The starting design is an 88-residue minibinder that lays its second helix along a helical face of Protein MIX23 from Artemia franciscana. All structures and outcomes here are computed, so any statement about binding describes how good the predicted interface looks and has not been tested experimentally.

Target sequence: MPLSCDDFLEFEDNIKKLRTVDDKIIYALNTKIPTESFKAQVDATGSCKALYEELKASHKERLDSIKHCISVSAENVHRLRDKKSTDFPENTNAVKSLKKEQSKLRLLKTEANVEEILQEKTLKTYYERCRSFYKPPDSHF

Starting binder: GKMEFIREKANRIRELRSQIKKAKKKLKKNEHNKKSDEYFNDKVELNTLKMQLVATVQELDDHLDKYFPDGKLQKKYGKLMDVDELFD

In the middle of the interface, binder Phe40, Lys43, Val44, Asn47, Met51 and Val54 cover a largely nonpolar strip of the target that includes Leu107, Thr110, Val114, Ile117 and Leu118. At one end, binder Asp37 and the backbone of Lys35 engage target Lys124, while binder Asn41 hydrogen-bonds to target Lys121. At the other, binder Asp61 and Asp62 pair with target Lys99 and Lys100, and binder Asp65 rests against target Lys96. A binder loop brings Asp84 and Phe87 to target Arg106. Each design is made from the running best, initially this one.

The first design, F87Q, makes no appreciable difference to predicted binding. Glutamine lies against target Arg106 as the phenylalanine does, although the binder settles into a different pose. The aromatic ring seems unnecessary for that contact, and the starting design remains the running best.

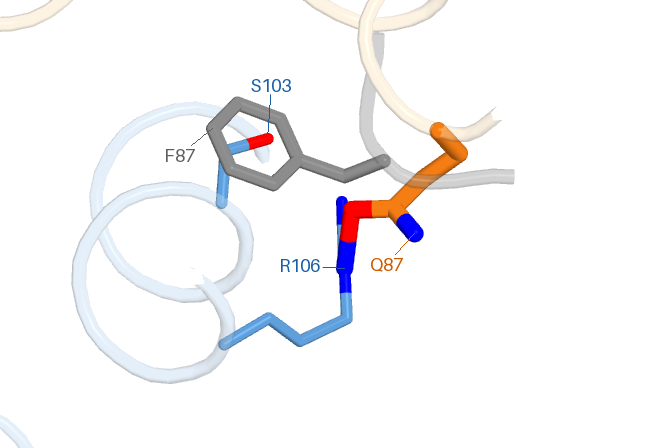
F87Q near target Ser103 and Arg106, with the old binder laid onto the new pose, the old side chain in gray, the new one in orange and target residues in blue. Each close-up shows one of several predicted models, with close polar atoms joined by dashes; the description keeps to bonds found in a majority of the models.

With D84Q, the model finds binding about as likely as before. The loop's salt bridge to target Arg106 becomes a simple packing contact, and binder Asn41 loses its hydrogen bond to target Lys121. The charge at position 84 appears dispensable, but removing it gains nothing, so aspartate stays.

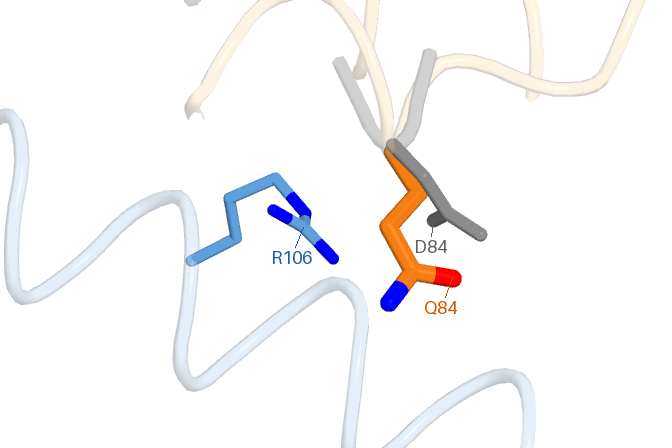
D84Q beside target Arg106.

D61P is predicted to destabilize the complex and is dropped. Binder Asp61 forms a salt bridge with target Lys99, whereas the proline variant cannot be placed reliably on the target. Proline removes the charge and also lacks the backbone NH that a helix uses for hydrogen bonding, so either effect could be responsible.

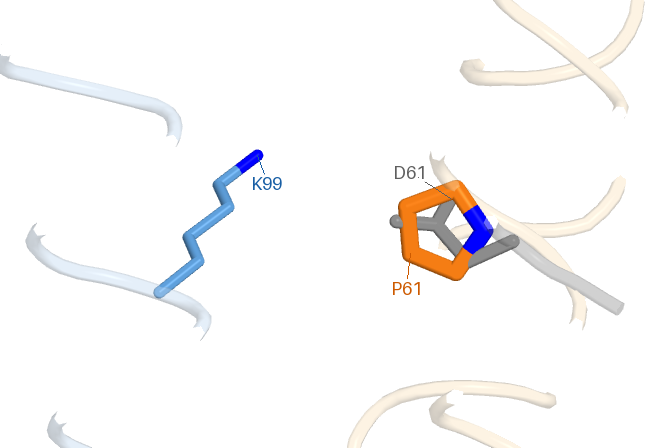
D61P beside target Lys99.

The pair Q58R/D65L is expected to hurt badly. Before the change, binder Gln58 grazes target Lys100 and Ser103, and binder Asp65 lies against target Lys96; afterward, the model finds no convincing arrangement. Adding a positive charge and removing a negative one opposite these lysines plausibly spoils the charge match, though the two effects cannot be separated. Neither substitution is kept.

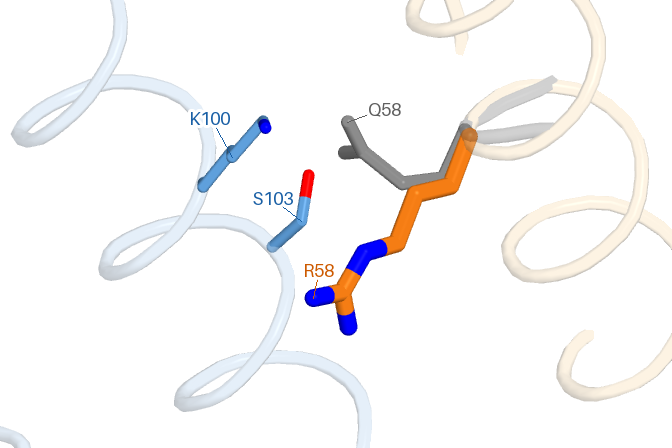
Q58R near target Lys100 and Ser103, with the variant laid onto the earlier design's pose.

V44A/D84Y makes the design far less likely to bind, by the model, and is discarded. Binder Val44 normally sits on target Ile117 and Leu118, and binder Asp84 pairs with target Arg106, but this variant has no dependable pose. Since glutamine is tolerated at 84, the lost charge alone is an unlikely cause. Alanine may be too small for the nonpolar strip, tyrosine too bulky for its site, or both.

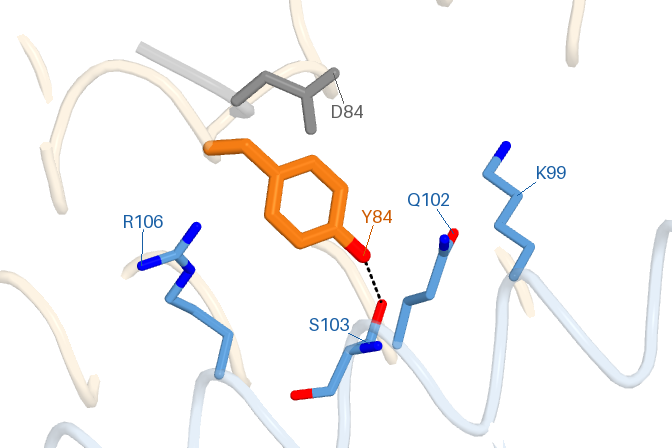
D84Y with target Lys99, Gln102, Ser103 and Arg106.

A55K is predicted to stabilize the complex greatly. Alanine at this second-helix position makes no consistent contact with the target. Lysine reaches far enough to form a salt bridge with target Glu12 and also packs against target Leu107. Its hydrocarbon stem and charged tip probably suit a spot where nonpolar surface borders an acid. This design becomes the running best.

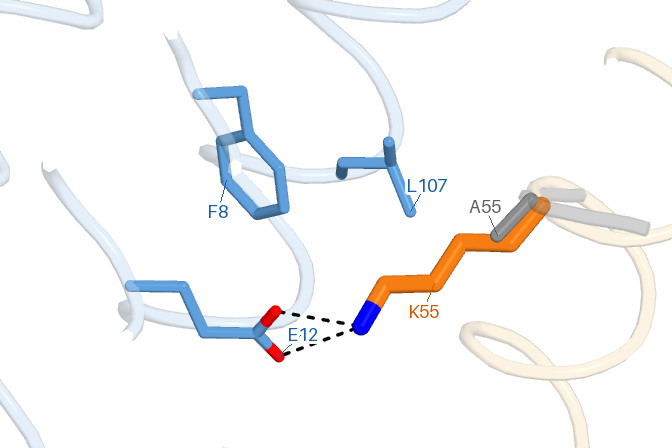
A55K with target Phe8, Glu12 and Leu107.

K22A leaves the prediction essentially where it was. Position 22 is in the binder's first helix, and neither lysine nor alanine keeps in contact with the target. Binder Asp37 loses its salt bridge to target Lys124, with no evident cost. The A55K design carries on unchanged.

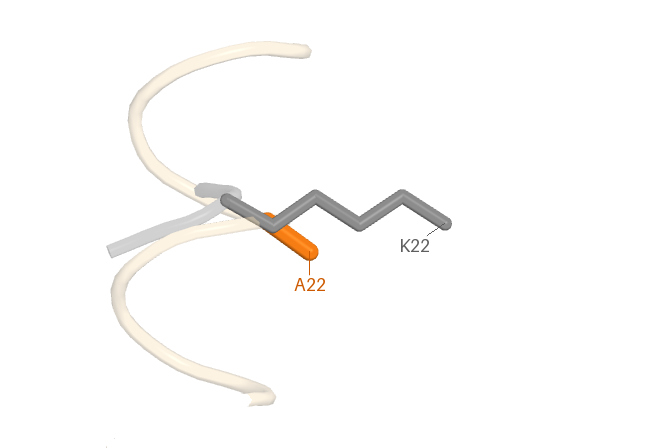
K22A, with no target residue close enough to be drawn.

V44L is expected to help. In the running best, binder Val44 touches target Ile117, while the longer leucine reaches target Val114 and Leu118. Nearby, binder Lys43 gains a salt bridge to target Glu120, binder Asn47 trades packing on target Val114 for a hydrogen bond to Asn113, and binder Phe40 leaves target Ile117. Leucine may fill this space better, and it also favors helices more than valine does. The running best is now V44L/A55K.

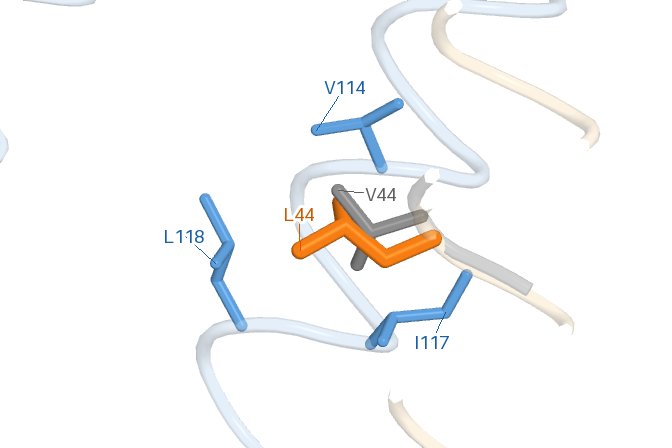
V44L against target Val114, Ile117 and Leu118.

For L27V, the predicted effect is negligible. Neither side chain at this first-helix position makes a lasting target contact, and the substitution is not adopted. The salt bridge between binder Lys43 and target Glu120 disappears, which suggests that it contributes little.

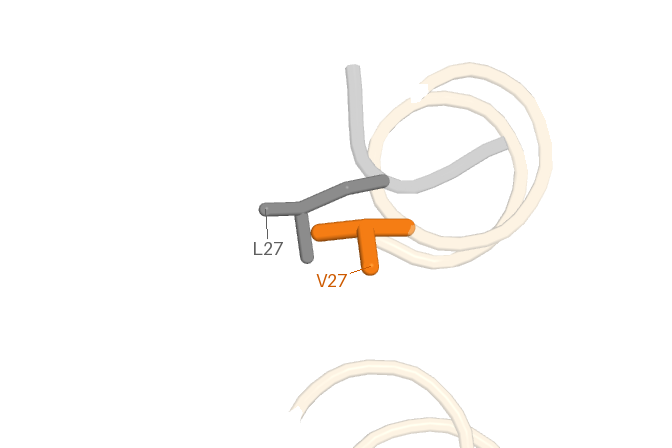
L27V, with no target residue near enough to show.

F87Y is expected neither to help nor to hurt. The ring stays against target Arg106, and the added hydroxyl forms a hydrogen bond to target Thr110. Such a bond may only replace one that the hydroxyl would make with water, so an extra contact need not bring a benefit. The binder keeps Phe87.

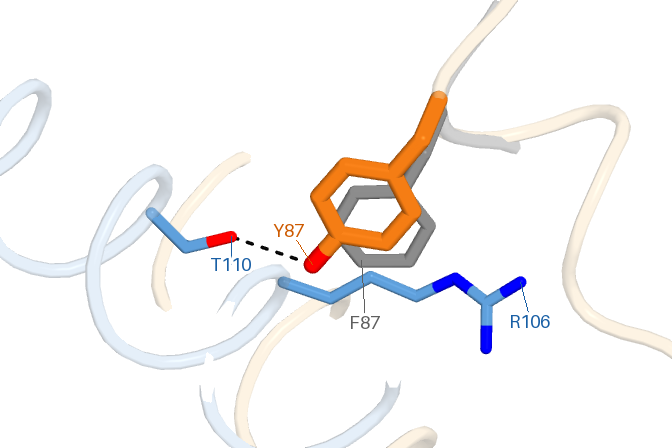
F87Y with target Arg106 and Thr110.

Reversing a loop charge with K35D leaves predicted stability about the same. Position 35 hydrogen-bonds to target Lys124 through its backbone, which aspartate can do as well as lysine. Binder Phe40 shifts from target Glu120 to Ile117, and binder Asp37 and Asn41 lose their polar links to target Lys124 and Lys121. V44L/A55K remains the running best.

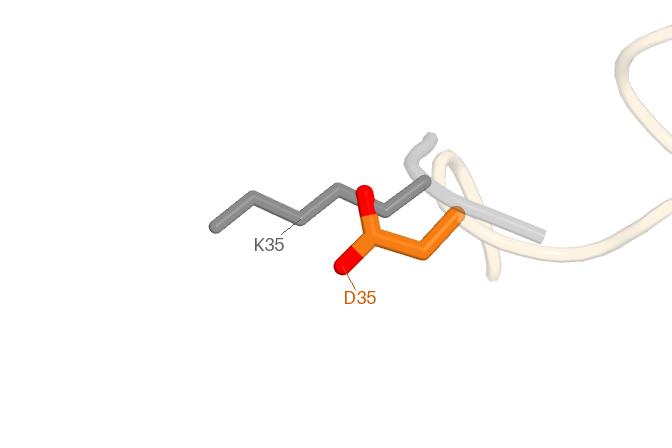
K35D, with no target residue within drawing range.

The model rates M51Y less likely to bind. Binder Met51 packs against target Thr110 and Glu111. Tyrosine instead lies on target Leu107 and Thr110 and hydrogen-bonds to Glu12, while binder Gln58 loses a hydrogen bond to target Ser103. The rigid ring may fit less comfortably than flexible methionine, or it may compete with binder Lys55 for target Glu12. Methionine is retained.

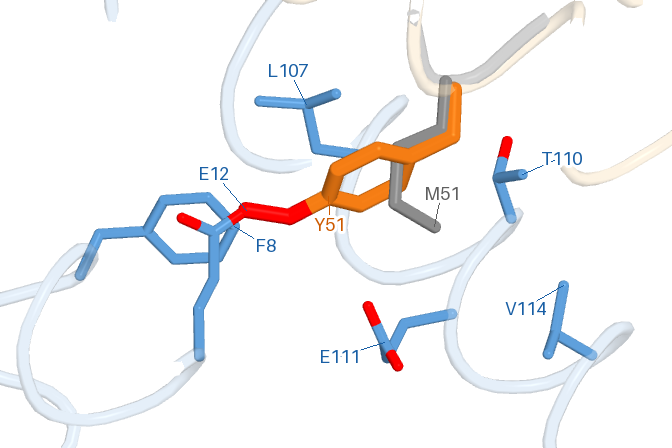
M51Y among target Phe8, Glu12, Leu107, Thr110, Glu111 and Val114.

D37E comes out level with the running best in the prediction. The longer acid switches its salt bridge from target Lys124 to Lys121, and binder Met51 picks up a contact with target Phe8. One lysine partner seems as good as the other, and the substitution is not carried forward.

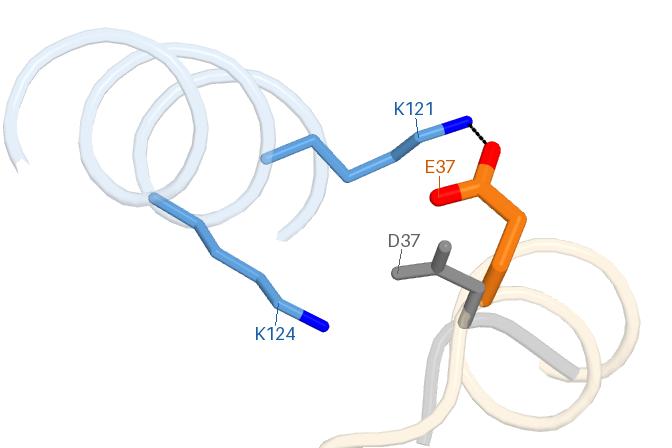
D37E with target Lys121 and Lys124.

Together, F40L/K50L are predicted to stabilize the complex. Binder Leu40 keeps the phenylalanine's contact with target Glu120 and adds Lys121, while position 50 goes from no regular contact to just brushing target Thr110. Binder Leu44 now also meets target Ile117, and binder Val54 meets target Arg106, although binder Lys43 loses its salt bridge to target Glu120. The helix may sit more snugly, but neither substitution can be credited alone. Both join the running best.

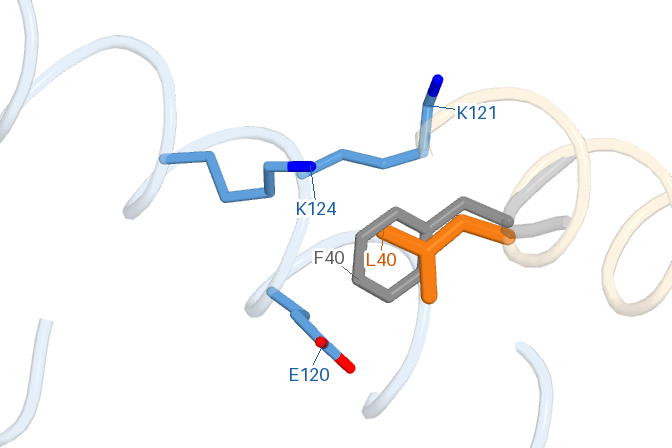
F40L with target Glu120, Lys121 and Lys124.

L50F/K55E is expected to hurt and is set aside. Phenylalanine at 50 only skims target Thr110, as leucine does. Binder Lys55, which by now lies against target Phe8 and Leu9 while pairing with Glu12, becomes a glutamate that touches target Leu107 and puts a negative charge beside Glu12. Binder Leu44 and Val54 also lose target Ile117 and Arg106, respectively. Charge repulsion is the likeliest explanation and fits the A55K result, but a contribution from Phe50 cannot be excluded.

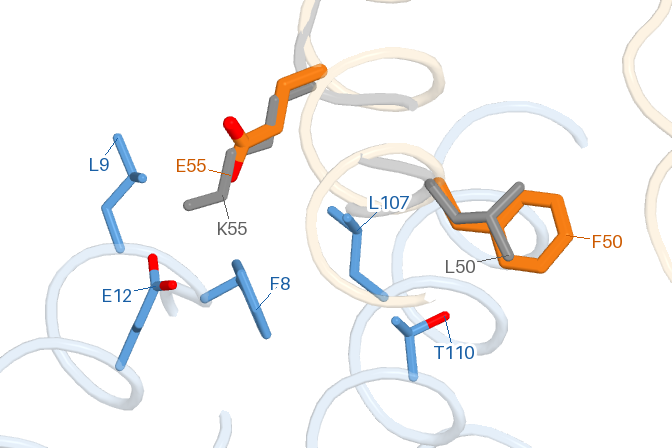
K55E and L50F with target Phe8, Leu9, Glu12, Leu107 and Thr110.

Combining K35D/K43F is predicted to destabilize the complex. Position 35 keeps its backbone hydrogen bond to target Lys124, and position 43 still rests on target Ile117. Binder Gln58 gains packing against target Ser103, while binder Val54 loses target Arg106. These small shifts do not explain the result well. K35D was neutral in an earlier background, so suspicion falls on Phe43 or the combination. Both lysines stay.

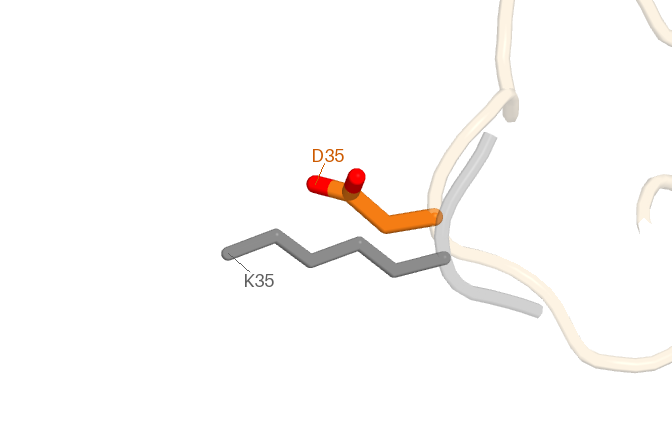
K35D in the K35D/K43F design, with no target residue close enough to appear.

Q58M brings no real change in predicted binding. Binder Gln58 lightly touches target Ser103 and Leu107, and methionine settles more fully against Ser103. Covering a small polar residue with a nonpolar side chain presumably offers little, and the running best is unchanged.

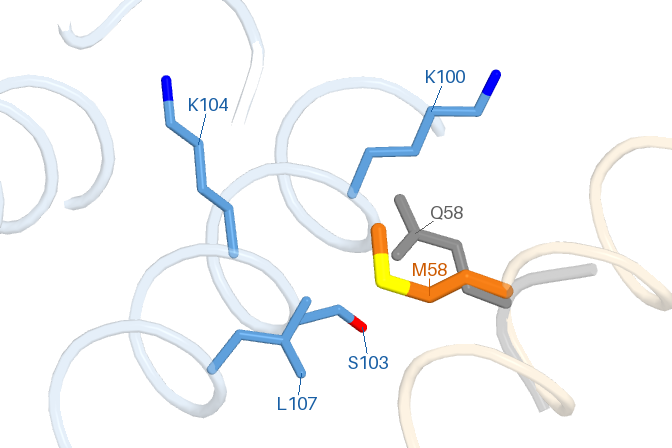
Q58M with target Lys100, Ser103, Lys104 and Leu107.

The best design overall is F40L/V44L/K50L/A55K. The model is confident in its interface and rates it far more likely to bind than the starting design.

Final binder: GKMEFIREKANRIRELRSQIKKAKKKLKKNEHNKKSDEYLNDKLELNTLLMQLVKTVQELDDHLDKYFPDGKLQKKYGKLMDVDELFD

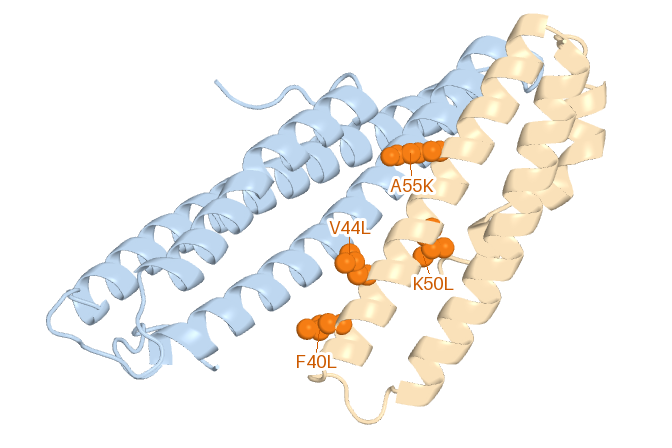
The whole final complex, with the target in pale blue, the binder in pale orange and the side chains that differ from the start as orange spheres.

For this target, the predictions favor a helix with a nonpolar middle and well-matched charges around it. The clearest preference is at binder position 55, where a long, positive side chain pairs with target Glu12 and lies against Phe8 and Leu9. Leucine is preferred to valine at binder position 44, over target Val114, Ile117 and Leu118, and leucines at 40 and 50 are favored as a pair. Binder Met51 and Val54 continue the packing, and Asn47 hydrogen-bonds to target Asn113. Toward the ends, binder acids at 37, 61 and 62 face target lysines, while the loop around target Arg106 tolerates some variation.

The predictions argue against proline at binder position 61 and tyrosine at 51. On the weaker evidence of paired substitutions, they also discourage an acid at 55, a shift toward positive charge opposite target Lys96 and Lys100, alanine at 44 together with tyrosine at 84, and phenylalanine at 43.